Antibody variants against a Streptomyces transposase

The target was a Streptomyces transposase, or possibly one domain of it. The site was a mostly helical surface mixing charged and hydrophobic side chains, and the binder was an antibody Fv. All structures and binding outcomes here were computed predictions, and none was measured.

Target sequence: MRAAVPPFTEVGLRRVLEKVQRWAPYVDGLLLDDVAAVLDDYTPTEHEVDEHAQRLRGHLMRLVHLAVVSKVAEQDGQVADLIERGRAIGTEEVPTDHRRAVGHLRRMAWTLDELLERLLAHQCLGEAP

Starting Fv: VH: QVQLQESGPGLVKPSETLSLTCTVSGFSVSNRNLHWVRQAPGKGLEWLGVIDRKGDTNYNTPFTSRLTISVDTSKNQFSLKLSSVTAADTAVYYCARGRGLVPGHWGQGTLVTVSS VL: EIVLTQSPDFQSVTPKEKVTITCRASQSIGDNLHWYQQKPDQSPKLLIKHADFSASGIPSRFSGSGSGTDFTLTINSLEAEDAATYYCQQSESSPATFGQGTKLEIK

The two are predicted to dock like this:
């Protein structure tokens, strides 16, 4: 039976819980750690750059997706700009020069950080306790 | 909305300890680097130090022996203590949060006067 | 410690004109240079990070450029509300340091 089944059924209750849980997801602790490793910690070693870039790209794609599905960009042109920046920088190849590679990671991390701030402000994300 | 607010005594006597608290709302103190910056009247900005998410601190060189930055996560606050103050420590004190060594969101600032 | 020297210290500017402020670092800092605006009796506000990356909500008339040791903040069409003191700040190494500031006034 479809979603029209009363909420007391196992199926109906699960669908209500899914909507509540997906309405305001919370900030990912792994996202915070990966951003901090690039922006707050000293300097990633050369062998860590590709792994950091891969993880940051994953986080960025996840936040861009959330921003798109929430349609907050229709209300906030700054989020629309951040979606465009996120897609552009997320598809760029990491430079082979170490200093430029770290700079690229920092630009990805800053884009993530800005998008996170906007999504929190629009209550598209919650902050974990 | 992210907000930071400094609080503490506006007047401190020479040789005593300046103690300030920054109360943060709209985000957890455990999720960002937390900075203190000051500005003497009519002068420029002077970075004092930062405490990171792991509790590790980094202080500007002239302050390494006098400055303590600490965090109270249960109250969503962080603090500054500056010991052995003189008139040269008179300034507006700002708390800020940000990433790495970049203060991003700033409090309103609070004037602290060091005077007998 | 990395010293940042801004130029000019002070500039009086006609509305709608282009304004250029420079910041020179005593050693290379890559793109780790940021710009702040401080209006009278207000706290600093981050405008530009990493030389050319605009902070959220900043008007498009503000732009940054440069790398290494020479950096520029440009206001392409000055508005009356842009009267403020502007600071550059480096994050390449501890301690974080600020330039001495550039005060803009409107004629």
């Amino acid at each position: 039976m479809r979603a029209a089944v009363p909420p007391f059924t196992e199926v109906g209750l699960r669908r209500v819980l899914e909507k509540v849980q997906r309405w305001a997801p919370y900030v990912d602790g792994l996202l915070l750690d990966d951003v901090a490793a690039v922006l707050d910690d000293y300097t990633p070693t050369e062998h860590e750059v590709d792994e950091h870039a891969q993880r940051l790209r994953g986080h960025l794609m996840r936040l861009v997706h959330l921003a798109v599905v929430s349609k907050v960009a229709e209300q906030d042109g700054q989020v629309a700009d951040l979606i465009e920046r996120g897609r552009a920088i997320g598809t760029e190849e990491v430079p082979t020069d170490h200093r430029r590679a770290v700079g690229h990671l920092r630009r990805m991390a800053w884009t993530l950080d800005e998008l996170l701030e906007r999504l929190l402000a629009h209550q598209c994300l919650g902050e974990a306790p | 909305q992210v907000q930071l607010q400094e609080s503490g005594p506006g007047l401190v006597k020479p040789s005593e300890t300046l103690s300030l608290t920054c109360t943060v709302s709209g985000f957890s103190v455990s999720n960002r680097n937390l900075h203190w910056v000051r500005q003497a009247p009519g002068k420029g900005l002077e970075w004092l130090g930062v405490i990171d998410r792991k509790g590790d601190t980094n202080y500007n060189t002239p302050f390494t022996s006098r400055l303590t930055i600490s965090v109270d996560t249960s109250k969503n606050q962080f603090s500054l203590k500056l010991s052995s103050v003189t008139a040269a420590d008179t300034a507006v004190y700002y708390c800020a949060r940000g990433r790495g060594l970049v203060p991003g969101h700033w409090g309103q600032g609070t004037l602290v006067t060091v005077s007998s | 410690e990395i010293v940042l020297t801004q130029s000019p210290d002070f500039q009086s500017v006609t509305p709608k004109e282009k304004v250029t402020i420079t910041c020179r670092a005593s050693q290379s800092i890559g793109d780790n240079l940021h710009w702040y605006q401080q209006k009278p009796d207000q706290s600093p506000k981050l405008l530009i990070k990493h030389a050319d990356f605009s902070a959220s909500g900043i008007p498009s008339r503000f732009s940054g450029s440069g790398s290494g040791t020479d950096f520029t903040l440009t206001i392409n069409s000055l508005e009356a509300e842009d009267a403020a003191t502007y600071y550059c700040q480096q994050s390449e190494s501890s301690p974080a340091t600020f330039g001495q500031g550039t005060k803009l006034e409107i004629k």

Antibody residues are marked HC (heavy chain) or LC (light chain) and numbered sequentially along each chain; unmarked residues belong to the target. Each mutant was compared with its parent, the best design up to that point.

The first mutant was HC p.Arg32Phe/LC p.Ala55Thr. HC Arg32, in CDR-H1, had formed salt bridges with Asp113 and Glu117, while LC Ala55, in CDR-L2, had grazed Glu114. When these mutations were introduced, predicted binding improved, and the mutant became the parent. The new side chains made only light contact, but HC His105 gained a hydrogen bond to Glu117, as did LC Ser56 to Glu114. The benefit may therefore have been indirect, and neither mutation could be credited alone.

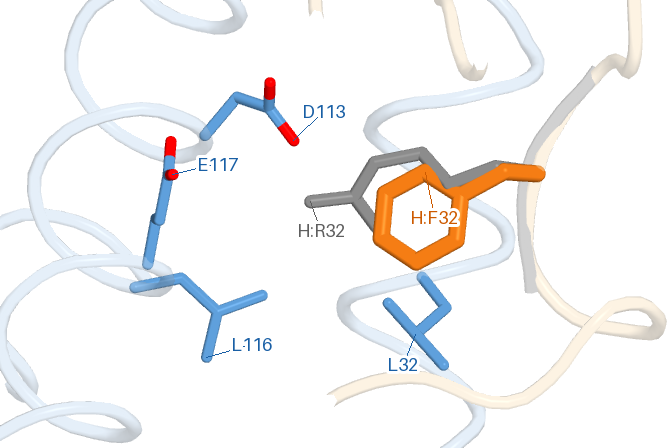
HC p.Arg32Phe is shown with the old side chain gray, the new one orange, and target residues, including Asp113 and Glu117, blue. Throughout, dashed lines are the polar contacts of just the one model drawn; a bond that most other predictions lack is treated as absent in the text.

In LC p.Phe53Asp/p.Ser56Tyr, both mutations fell in CDR-L2. The phenylalanine had rested against Arg85 and Trp110, and the serine had touched Leu82 and hydrogen-bonded to Glu114. Per the model, binding moved downward. LC Asp53 paired with Arg85, LC Tyr56 merely brushed Arg118, and LC His50 lost contacts with Arg106 and Trp110. The new salt bridge probably could not repay the lost packing and hydrogen bonds.

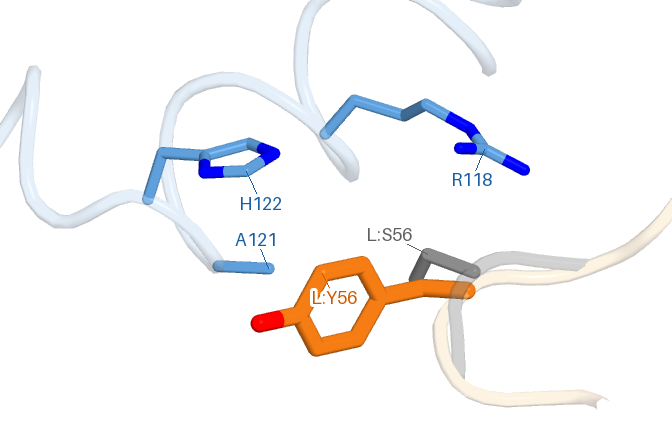
LC p.Ser56Tyr is shown near Arg118, Ala121 and His122, with the old binder laid onto the new pose.

LC p.Ser54Trp/p.Thr55Trp replaced a serine whose backbone had bonded to Arg85 and a threonine lightly touching Arg85 and Glu114. The prediction was that this pair weakened binding. LC Trp55 lay against Glu114, but LC Trp54 only skimmed Asp81 and Arg85, and neighbouring contacts with Arg106 and Trp110 disappeared. Adjacent bulky rings may have crowded the loop.

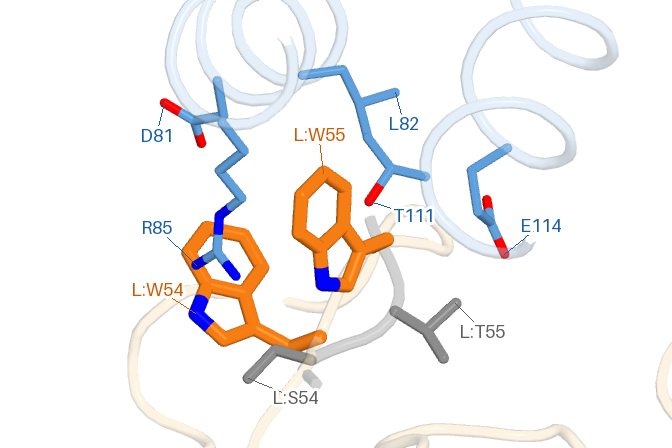
LC p.Ser54Trp/p.Thr55Trp is shown with Asp81, Arg85 and Glu114.

LC p.His50Tyr changed a CDR-L2 histidine that had leaned on Arg106 and Trp110 and hydrogen-bonded to the latter. The mutation appeared to improve modelled binding and was carried forward. Tyrosine made the same contacts, so these did not explain the gain, though its larger ring may have fitted more snugly.

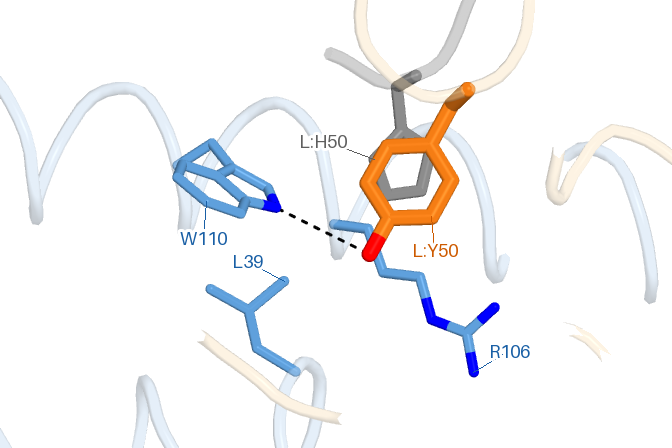
LC p.His50Tyr is shown with Leu39, Arg106 and Trp110.

LC p.Asp52Lys reversed the charge of a CDR-L2 residue that had only just reached Arg107. With this mutation in the parent, predicted binding was greatly weakened. The pose shifted, LC Lys52 made a backbone hydrogen bond to Gln78, and the heavy chain lost salt bridges to Asp40 and Glu117. A positive charge near Arg107 plausibly unsettled the whole arrangement.

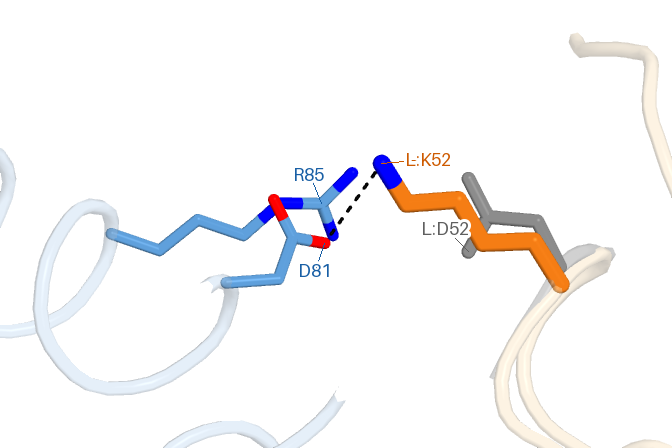
LC p.Asp52Lys is shown near Asp81 and Arg85, with the old binder superimposed on the new pose.

LC p.Ser54Leu revisited the serine whose backbone had bonded to Arg85. Computed binding moved neither up nor down, and the parent was kept. Leucine preserved the bond, presumably because a main-chain interaction asks little of the side chain.

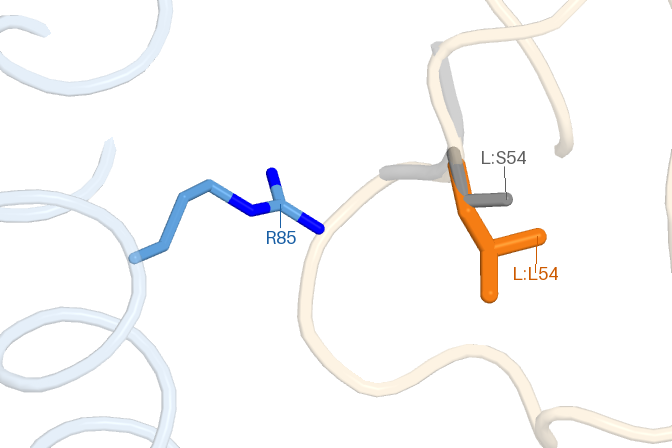
LC p.Ser54Leu is shown beside Arg85.

HC p.Asn33Phe/LC p.Phe53Asp altered a CDR-H1 asparagine at the fringe of Asp40 and the ring that now lay against Arg85, Ile89 and Arg107. The model's estimate was that binding weakened. HC Phe33 settled against Asp40, but LC Asp53 kept only a faint contact with Arg107, and hydrogen bonds to Leu39, Arg85 and Glu114 were lost elsewhere. Removing the light-chain ring was a likely cause, although the pairing left that uncertain.

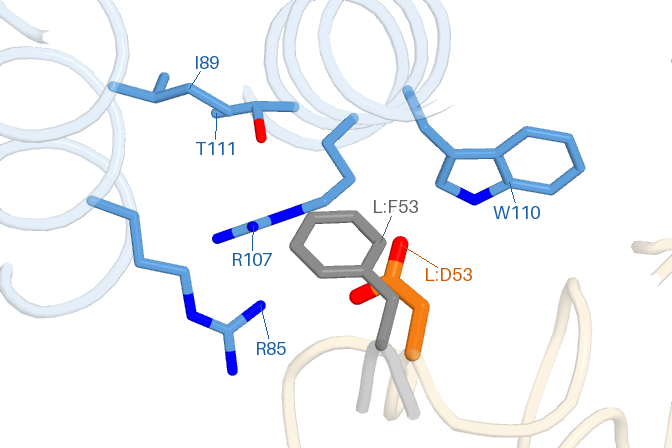
LC p.Phe53Asp is shown with Arg85, Ile89 and Arg107.

LC p.Phe53Glu changed only that ring, the partner of Arg85, Ile89 and Arg107. It appeared to impair predicted binding severely. Glutamate formed salt bridges with both arginines, yet the Ile89 contact vanished, LC Lys49 sat close to the like-charged Arg85, and HC Arg53 lost Asp40. Arginines offer flat faces and aliphatic stems as well as charge, and packing against these probably mattered more here.

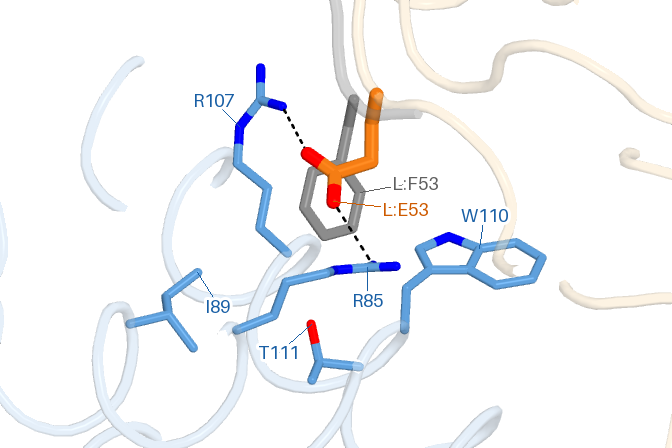
LC p.Phe53Glu is shown among Arg85, Ile89 and Arg107.

In HC p.Arg53Phe/LC p.Tyr50Gln, the CDR-H2 arginine had bridged to Asp33 and Asp40, and the tyrosine had covered Arg106 and Trp110. When both were replaced, predicted binding weakened. HC Phe53 rested on Ala36, while LC Gln50 still touched Arg106 and hydrogen-bonded to Trp110 but no longer packed against its ring. HC Arg99 also lost its bridge to Asp40. Lost charge pairing and lost aromatic contact could each have contributed.

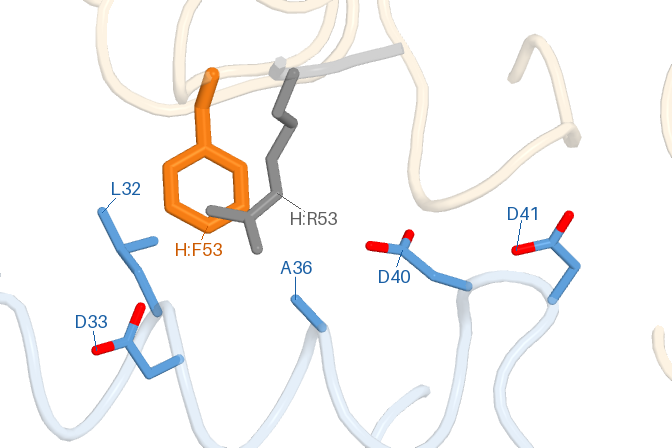
HC p.Arg53Phe is shown with Asp33, Ala36 and Asp40.

HC p.Arg53Gly/LC p.Thr55Arg replaced the same partner of Asp33 and Asp40, along with the threonine grazing Glu114. Per the model, binding moved sharply downward. Glycine made no lasting contact, and LC Arg55 hardly reached Arg85 and Glu114. The heavy-chain salt bridges seemed to have been given up for almost nothing, though neither mutation was tested alone.

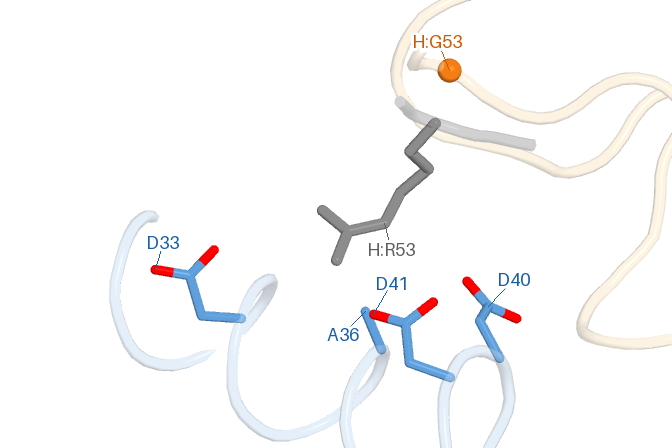
HC p.Arg53Gly is shown with Asp33, Ala36, Asp40 and Asp41.

LC p.Phe53Leu put an aliphatic side chain where the ring had met Arg85, Ile89 and Arg107. The prediction was that binding became far weaker. Leucine held on to Arg85 alone, and HC Val2 came away from Glu117. Hydrophobicity was apparently insufficient without the breadth and flatness of a ring.

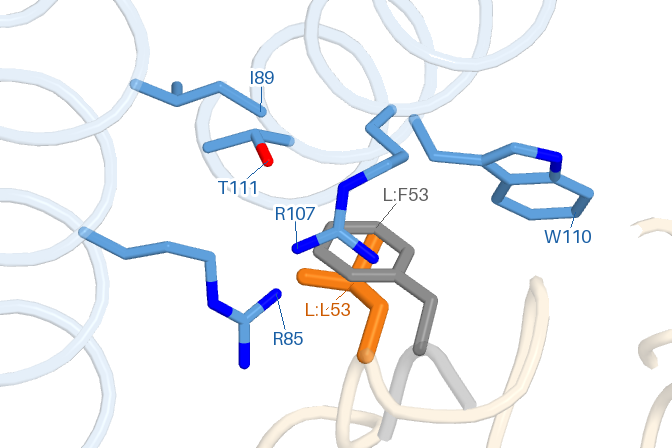
LC p.Phe53Leu is shown near Arg85, Ile89 and Arg107.

LC p.Tyr50Phe/p.Ser56Phe exchanged residues that had hydrogen-bonded to Trp110 and Glu114, respectively. The pair appeared to impair computed binding greatly. LC Phe50 kept its packing and added contact with Arg107, and LC Phe56 still touched Leu82. However, the original hydrogen bonds were gone, as was the bridge from HC Arg53 to Asp40, suggesting that at least one of the hydroxyl groups mattered.

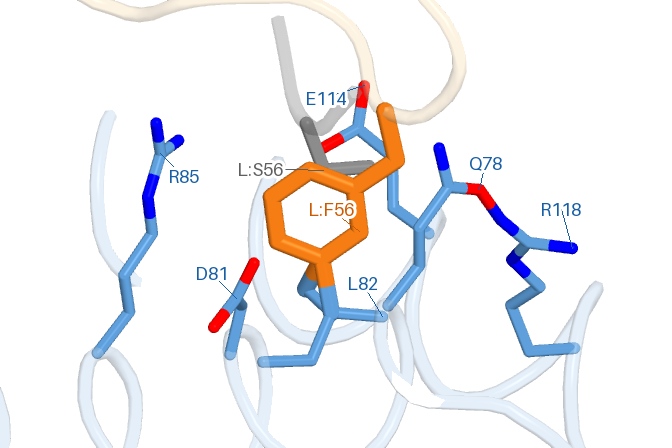
LC p.Ser56Phe is shown with Leu82, Arg85 and Glu114.

LC p.Lys49Trp/p.Ser56Tyr changed a framework lysine that had lain on Trp110 and bridged to Glu114, together with the serine bonded to that glutamate. Once these entered the parent, predicted binding was much weaker. LC Trp49 pressed against Trp110 and Glu114, LC Tyr56 turned to Gly77 and Gln78, and HC His105 lost its bond to Glu117. Covering the Glu114 carboxylate while removing its polar partners was probably costly.

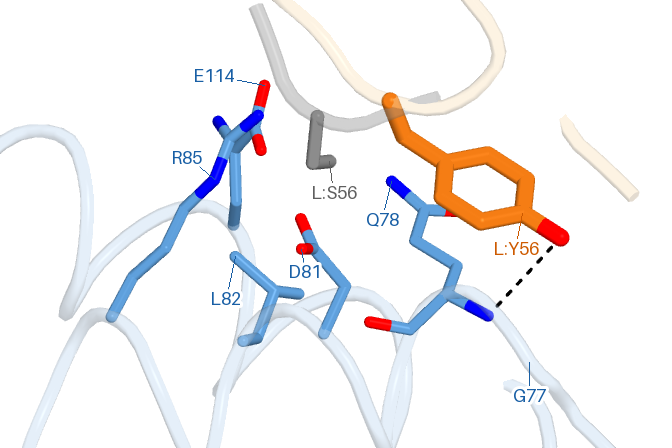
LC p.Ser56Tyr is shown with Gly77, Gln78 and Glu114.

In HC p.Arg99Tyr/LC p.Thr55His, the CDR-H3 arginine had touched Leu39 and Trp110 and bridged to Asp40 and Asp113, while the threonine had brushed Glu114. Modelled binding moved upward, and this mutant became the parent. HC Tyr99 nestled against Val35, Ala36, Leu39 and Trp110 and hydrogen-bonded to Asp113, while LC His55 met Trp110 and Glu114. HC Arg97 switched from Glu117 to Asp113, and HC Gly100 lost its backbone bond to Leu39. Broader packing by either or both rings likely outweighed the polar losses.

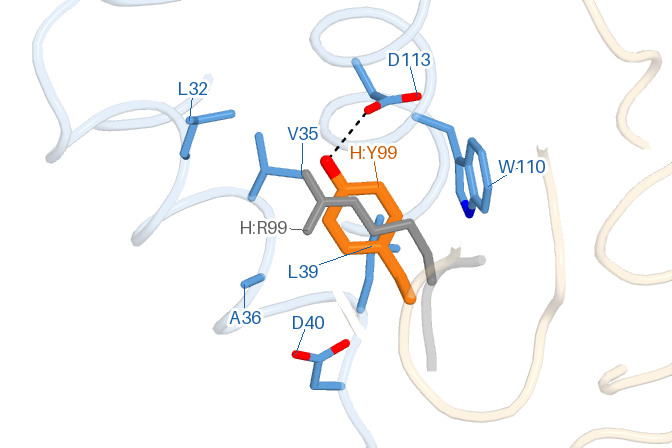
HC p.Arg99Tyr is shown with Val35, Ala36, Leu39, Trp110 and Asp113.

HC p.Arg97Lys altered the CDR-H3 arginine now paired with Asp113. The model's estimate was that binding stayed about the same, so the parent remained. Lysine only grazed Asp113, suggesting that a close salt bridge was dispensable, at least with the positive charge retained.

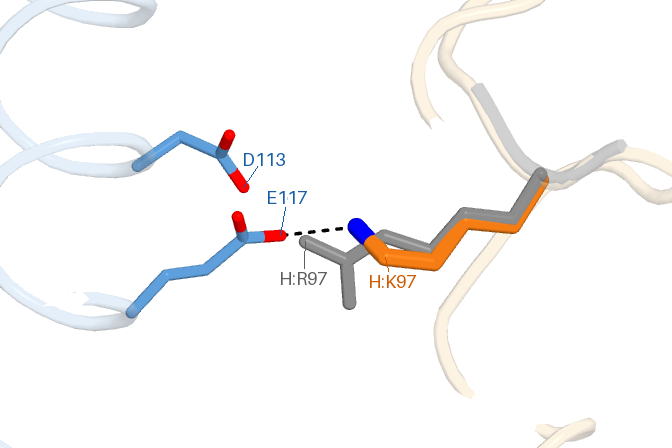
HC p.Arg97Lys is shown with Asp113 and Glu117.

HC p.Arg97Ser/p.Gly100Asn replaced that partner of Asp113 and a glycine whose backbone had bonded to Asp40. The pair appeared to impair predicted binding and was not kept. HC Ser97 made no stable contact, whereas HC Asn100 preserved the bond and lay against Asp40 and Asp41. HC Val102 and LC His55 both came off Trp110. The lost charge, or a loop less able to bend without glycine, may have been responsible.

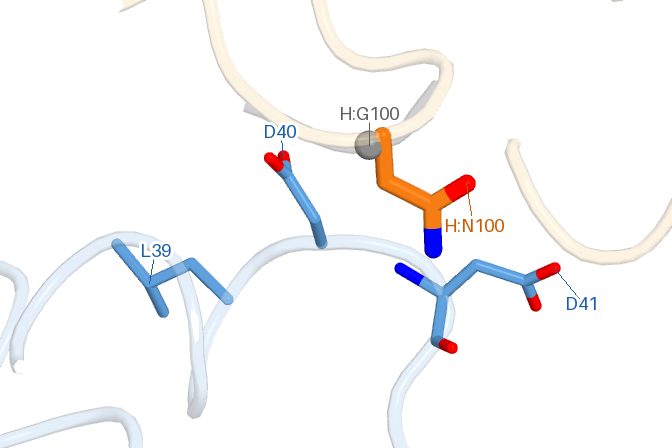
HC p.Gly100Asn is shown with Leu39, Asp40 and Asp41.

The best design overall carried HC p.Arg32Phe/p.Arg99Tyr and LC p.His50Tyr/p.Ala55His. Its predicted binding was far better than that of the starting Fv, and its interface was modelled with confidence.

Final Fv: VH: QVQLQESGPGLVKPSETLSLTCTVSGFSVSNFNLHWVRQAPGKGLEWLGVIDRKGDTNYNTPFTSRLTISVDTSKNQFSLKLSSVTAADTAVYYCARGYGLVPGHWGQGTLVTVSS VL: EIVLTQSPDFQSVTPKEKVTITCRASQSIGDNLHWYQQKPDQSPKLLIKYADFSHSGIPSRFSGSGSGTDFTLTINSLEAEDAATYYCQQSESSPATFGQGTKLEIK

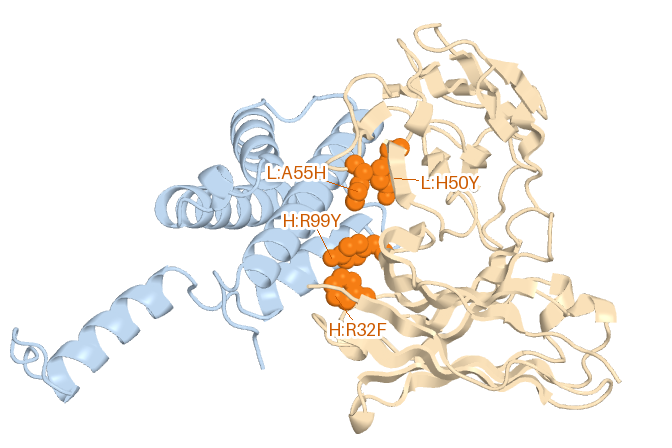
The whole final complex is shown with the target pale blue, the binder pale orange, and side chains that differ from the start as orange spheres.

The predictions favored aromatic packing around Trp110 and the nearby arginines. The clearest evidence, from single mutations, supported phenylalanine at LC 53 against Arg85, Ile89 and Arg107, and tyrosine at LC 50 against Arg106 and Trp110. Tyrosine at HC 99 with histidine at LC 55 was favored as a pair, and phenylalanine at HC 32 was likewise never tested alone. Combined mutations suggested keeping polar partners for the target's acidic residues: lysine at LC 49 and serine at LC 56 for Glu114, arginine at HC 53 for Asp33, and arginine or lysine at HC 97 near Asp113. LC 54, which bonded through its backbone, tolerated leucine.

The predictions disfavored an acid or leucine at LC 53, lysine at LC 52, adjacent tryptophans at LC 54 and 55, and combinations that traded the polar partners of Glu114 for bulky rings.